Side-chain preferences of a minibinder for a Chloroflexota endonuclease domain

The site on this target, a PD(D/E)XK endonuclease domain-containing protein from Chloroflexota, poses a problem of mixed chemistry: arginines, aspartates and aromatic rings lie close together across helices, strands and loops. An 85-residue minibinder meets this surface with two helices. All structures here are modeled, and every effect on binding is a prediction drawn from them rather than a measurement.

Target sequence: MPAHRDSFQLGRRAEDLFAAAARSRGWTVMPAPKEADIHEHWDFEIRKDGYARKVEVKAMKRESRSDERLNPEWVWIEFRNVRGEAGWLFGKANWIAFETADSFLVIDRHDLYQFVRRAVDRAARVESAREAKYKTYTRKGRPDQIAQIRLEDLRKIKKEEWTK

Starting binder: PVTKDSSPKERFKAALKYYKANGGRMKKLIKSREKAIKQIGKSIKKGGEKSAELAADDILMLKSATEELAEILSQLYRKLMGLEQ

Predicted starting complex, target first:
């Protein structure tokens, strides 16, 4: 089976798990309209006690079936997408929910921006994913701009952590 | 939801609840905007390609924070005026 189908299903699975985790904590969960999903980079609007928050869910990458319970060391941050447009970091989500092996790290998108603005050297451009640790990964002929930060950075700035 | 048929008391109660839930968020967004404006100015004064990308990021963040704040204000206004569906 092509790996592309698995990636789509992993994203759908992470969204379903997030919705369940939010509902178990008393949030109402509404899926984003089609336009918002594509152009505004959020998957759900959740509501509780007068709070309303747009959430973008980022699925965890899984490399091996035997290590499914292991957390990734690094996560990708998207400053510019494959079309050279603003990446999801600059969308309309209030919160980004990063999937870990057993939880979601719920992060205020503005806190994430302030951290990556300090931590990522946007002028340091590298041509390999391995080198793109707090540096901008760029590829010849491609306009996207992405960088890696540690999962542990997210734990230090998380607003909440919701077990699955 | 509060509609045109809701009493003024019901509308103000809903608006107050929403304000209490979102007032801290509004303050955070205002501070984020002030910081982005300052950072844009610094980056433009430095100049150069490095500063241009950083200024572009800050501009995008300023726009995003402004849009988020506008949504909160829209919701507050709709509750006060009984304009929810």
């Amino acid at each position: 089976m092509p790996a592309h189908r698995d990636s789509f299903q992993l994203g759908r699975r992470a969204e379903d798990l997030f919705a369940a985790a939010a509902r178990s904590r008393g949030w109402t969960v509404m899926p984003a309209p089609k336009e918002a999903d594509i152009h505004e980079h959020w998957d759900f609007e959740i509501r509780k006690d007068g709070y309303a928050r747009k959430v973008e869910v980022k699925a965890m990458k899984r490399e091996s079936r035997s290590d499914e319970r292991l957390n990734p060391e690094w996560v990708w941050i998207e400053f510019r997408n494959v079309r050279g447009e603003a990446g999801w970091l600059f969308g309309k989500a209030n919160w980004i929910a990063f999937e870990t092996a057993d939880s979601f790290l719920v992060i205020d998108r503005h806190d994430l921006y302030q951290f990556v603005r300090r931590a990522v050297d946007r002028a340091a451009r590298v041509e390999s994913a391995r080198e793109a640790k707090y540096k901008t990964y760029t590829r010849k002929g491609r306009p996207d701009q992405i960088a890696q930060i540690r999962l542990e950075d997210l734990r230090k700035i998380k607003k909440e952590e919701w077990t699955k | 939801p509060v509609t045109k048929d809701s009493s003024p008391k019901e509308r103000f109660k809903a608006a107050l609840k929403y304000y209490k839930a979102n007032g801290g968020r509004m303050k955070k967004l205002i501070k984020s905007r002030e910081k982005a404006i300052k950072q844009i100015g610094k980056s433009i004064k430095k100049g150069g390609e490095k500063s241009a990308e950083l200024a572009a990021d800050d501009i995008l963040m300023l726009k995003s924070a402004t849009e988020e704040l506008a949504e909160i204000l829209s919701q507050l206004y709709r509750k006060l005026m009984g304009l929810e569906q």

Each candidate carries substitutions in the binder and is compared with the reference, the best design so far, which is initially the starting binder.

The first candidate is K28E+D57P. K28, in helix 1, forms salt bridges with target D108 and D111, while D57, in helix 2, pairs with target R80 and R122 and rests against F90 and Y113. The substitutions leave a weaker predicted binder. E28 puts a negative charge near target D108, and P57 keeps the aromatic contacts but loses the salt bridges. Charge repulsion and proline's tendency to distort helices may both contribute.

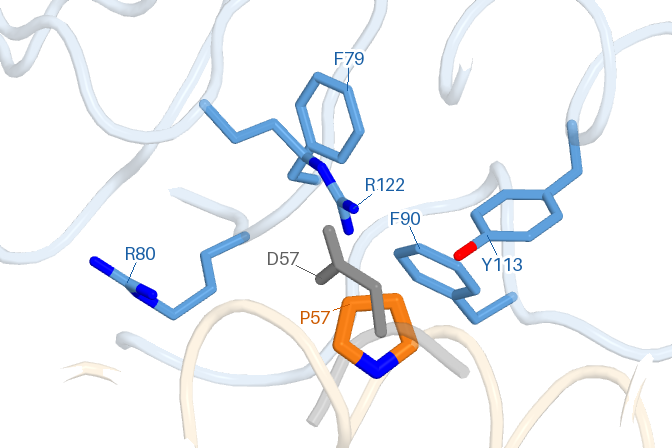
D57P near target F90, Y113, R80 and R122, with the old side chain gray, the new one orange and target residues blue. In every panel, a dashed line is a polar contact in that particular model; a bond that most other predictions lack is treated as absent in the text.

K17R alters a helix 1 lysine that lies against target D49. The binder bearing it is predicted to stick about as well as the reference. R17 makes no consistent contact with the target, which suggests that the original contact contributes little.

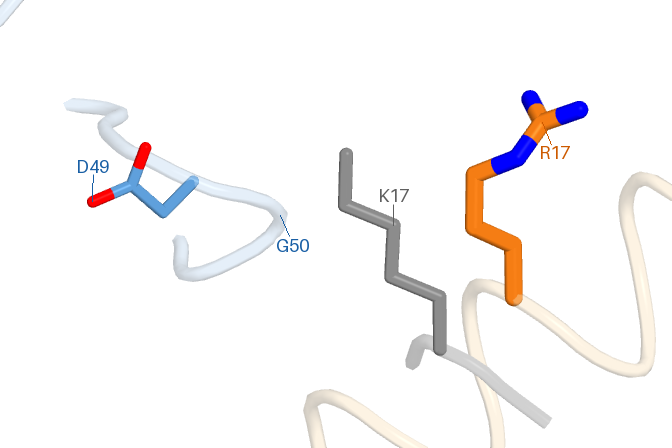
K17R beside target D49 and G50.

K17R+E49F combines that substitution with one in helix 2, where E49 forms a salt bridge with target R125. One would expect this variant to bind about as tightly as the reference. Here R17 does touch target D49, and F49 lies against R125. Either the ring compensates for the lost ion pair or the pair matters little.

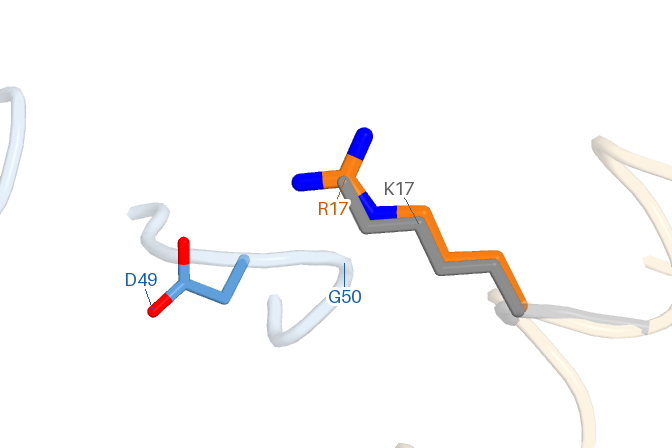
K17R, from K17R+E49F, with target D49 and G50.

A21R enlarges a helix 1 alanine that touches target G50 and Y51. The modeled hold on the target is essentially unchanged. R21 keeps those contacts and hydrogen-bonds to the backbone of target D49, but binder N22 loses its hydrogen bond to target R53, so gain and loss may cancel.

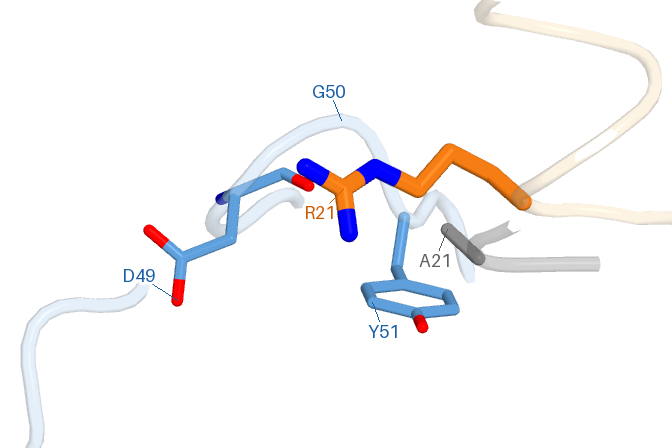
A21R with target D49, G50 and Y51.

E67R reverses the charge of a helix 2 residue lying against target K92. Probably, the binder holds on about as tightly as before. R67 still touches K92 and adds a hydrogen bond to the target's F90 backbone. Charge appears to matter little here.

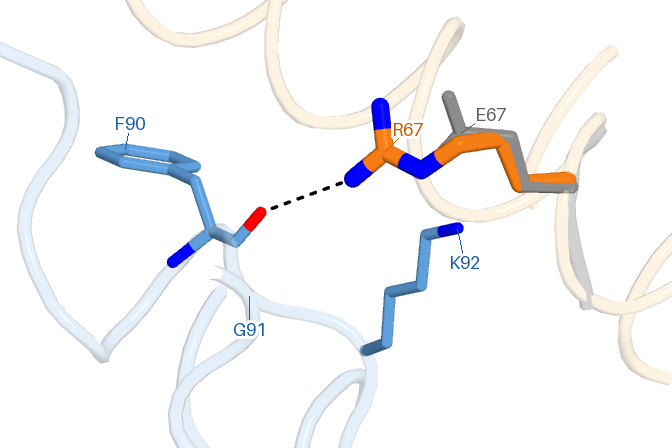
E67R beside target F90, G91 and K92.

L54D+M61R changes helix 2, where L54 rests on target R117 and M61 sits against target F90, H110 and Y113. The model estimates that the pair greatly diminishes binding. D54 still touches R117, but R61 retains only Y113. Placing charges where nonpolar side chains pack is a likely cost, although the two effects cannot be separated.

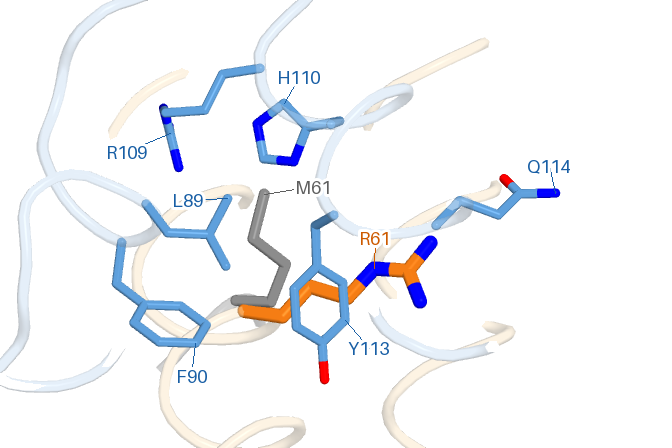
M61R among target F90, R109, H110 and Y113.

K28L+D57E returns to the lysine paired with target D108 and D111 and the aspartate paired with target R80 and R122. The substitutions leave a stronger predicted binder, and both are carried forward in the new reference. L28 packs against target D108, H110 and D111. E57 gives up R80 but keeps R122, F90 and Y113. Elsewhere, binder Y18 meets target Y51, and binder K17 and E67 form salt bridges with target D49 and K92, while some helix 2 contacts lapse. Leucine packing and glutamate's longer reach are plausible advantages, but neither is tested alone.

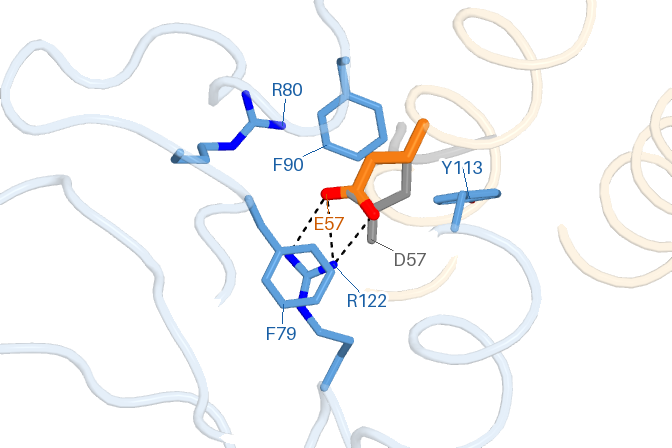
D57E with target R80, F90, Y113 and R122.

M61A shortens the methionine that contacts target F90, H110 and Y113. The binder bearing it is predicted to stick less well than the reference. A61 touches only Y113. This lone substitution suggests that a long, flexible, nonpolar side chain is needed to span the rings, consistent with the result for the pair containing M61R.

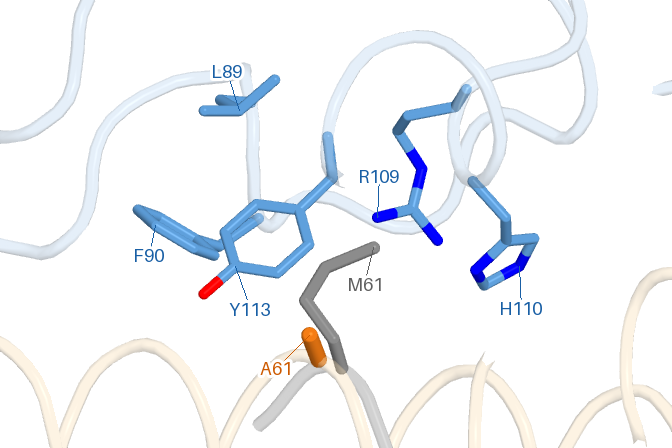
M61A facing target F90, H110 and Y113.

E68Y replaces a helix 2 glutamate that hydrogen-bonds to target N94 and H110 and forms a salt bridge with target R109. One would expect this variant to bind more weakly than the reference. Y68 lies against N94 and H110 without those polar bonds, and binder S64 gains a hydrogen bond to H110. The contacts alone leave the cause uncertain.

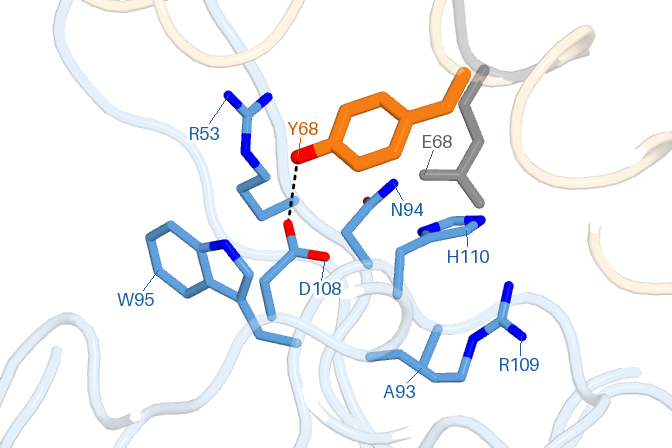
E68Y near target N94, R109 and H110.

N22Q+E67V alters N22, a helix 1 residue hydrogen-bonded to target R53, and E67, now paired with target K92. The computed hold on the target is about the same. Q22 keeps the hydrogen bond and also touches target Y51, whereas V67 has no lasting contact. Binder E68 also loses its links to target R109 and H110. These interactions may be dispensable, or their loss may be offset by the new packing.

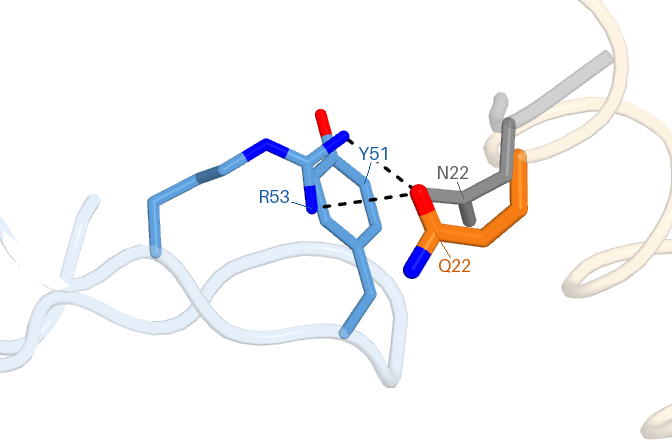
N22Q beside target Y51 and R53.

Q39A+M61K changes Q39, which rests on target R117 from helix 1, and the methionine against target F90, H110 and Y113. Probably, the pair leaves the binder binding much less tightly. A39 only grazes R117. K61 hydrogen-bonds to H110 and touches Y113 but misses F90, as do R61 and A61. That shared loss points toward position 61, though Q39A may contribute.

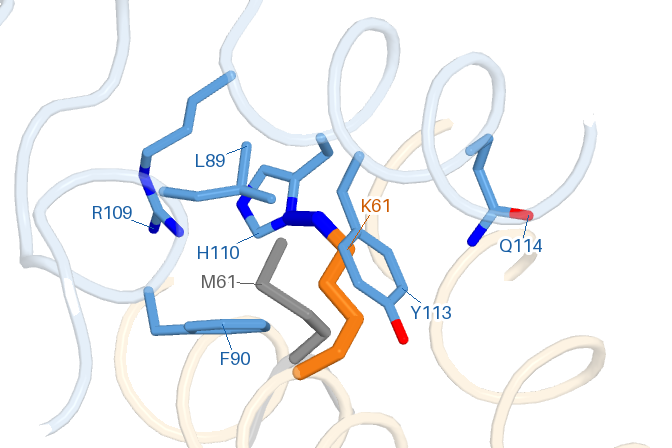
M61K among target F90, R109, H110 and Y113.

E68F again replaces the glutamate bonded to target N94, R109 and H110. The model estimates no appreciable change in binding. F68 packs against N94 and H110 much as tyrosine does, so losing glutamate's polar bonds cannot by itself explain the E68Y result. Tyrosine's hydroxyl may be poorly accommodated, but the contacts do not show this.

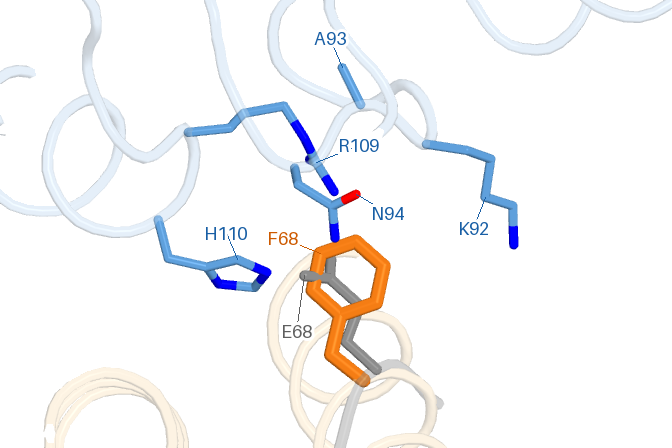
E68F near target N94, R109 and H110.

S64E+A65G alters neighbors in helix 2: S64 hydrogen-bonds to target R109, and A65 just brushes target H110. The substitutions leave a much weaker predicted binder. E64 forms a salt bridge with R109 and G65 remains marginal, while binder L28, R25 and E67 lose contacts with target H110, N94 and K92, respectively. Glutamate may crowd the interface, or glycine may loosen the helix. The new ion pair evidently does not compensate.

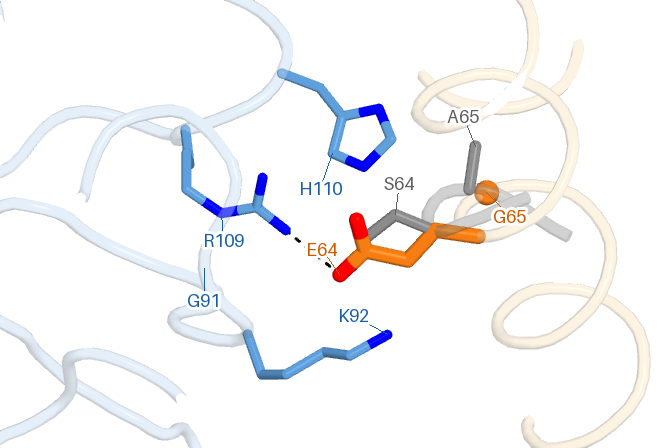
S64E+A65G with target K92, R109 and H110.

L29A trims a helix 1 leucine that packs against target H110. The binder bearing it is expected to stick less well than the reference. A29 has no stable contact, and binder R25 trades target D108 and N94 for target R53. Leucine probably both covers the histidine and helps position this stretch of helix.

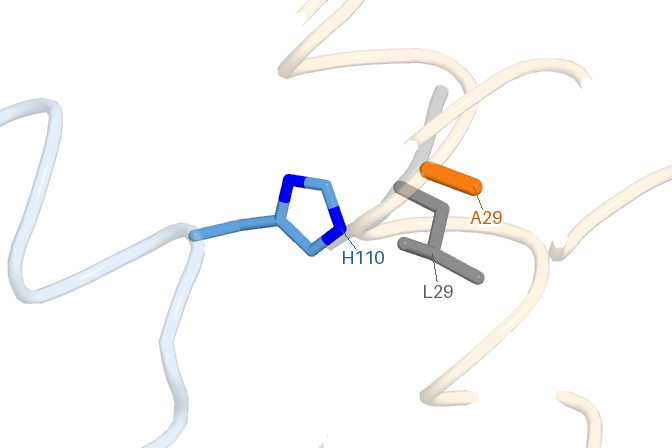
L29A facing target H110.

K50I replaces a helix 2 lysine that touches target A123 and hydrogen-bonds to its backbone. One would expect this variant to bind more tightly, and it becomes the reference. I50 only skims target R122, A123 and R125, so new contacts do not explain the gain. Removing a positive charge near those arginines may relieve repulsion.

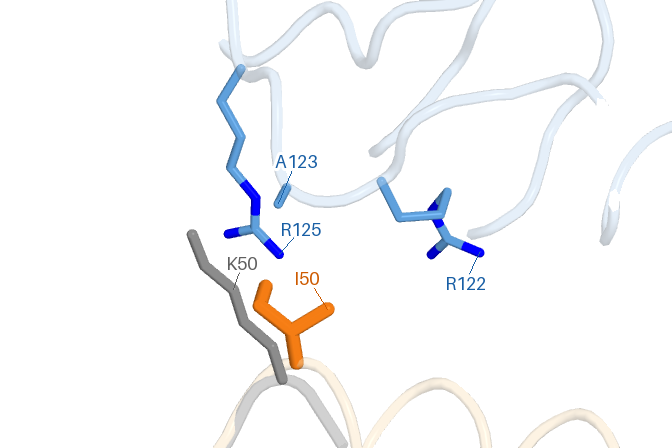
K50I near target R122, A123 and R125.

The best design overall carries K28L+K50I+D57E. It is predicted to bind far better than the starting binder, and its interface is modeled with confidence.

Final binder: PVTKDSSPKERFKAALKYYKANGGRMKLLIKSREKAIKQIGKSIKKGGEISAELAAEDILMLKSATEELAEILSQLYRKLMGLEQ

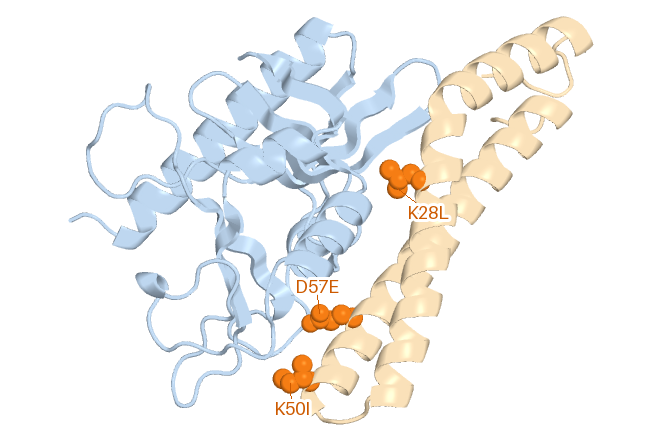
The final complex, with the target pale blue, the binder pale orange and the side chains that differ from the start as orange spheres.

The predictions favor nonpolar packing around the target's rings. The clearest cases are binder M61, spanning target F90, H110 and Y113, and binder L29, against H110. Leucine at binder position 28 and glutamate at 57 are favored as a pair. Toward the target's arginines, the preferred design presents acidic residues, with E53 at R125, E57 at R122 and D58 at R117, although their individual contributions are untested. Nearby, binder position 50 does better with uncharged isoleucine than with lysine. Binder positions 17, 21, 22, 49 and 67 appear tolerant, and 68 accepts glutamate or phenylalanine.

The predictions argue against alanine at binder position 29 or 61 and tyrosine at 68. With less certainty, because these were tried only in pairs, they also disfavor a positive charge at 61, aspartate at 54, glutamate at 28 or 64, and proline or glycine within helix 2. An added hydrogen bond or salt bridge does not by itself improve predicted binding, and preserving the packing on target F90 and H110 appears to matter more.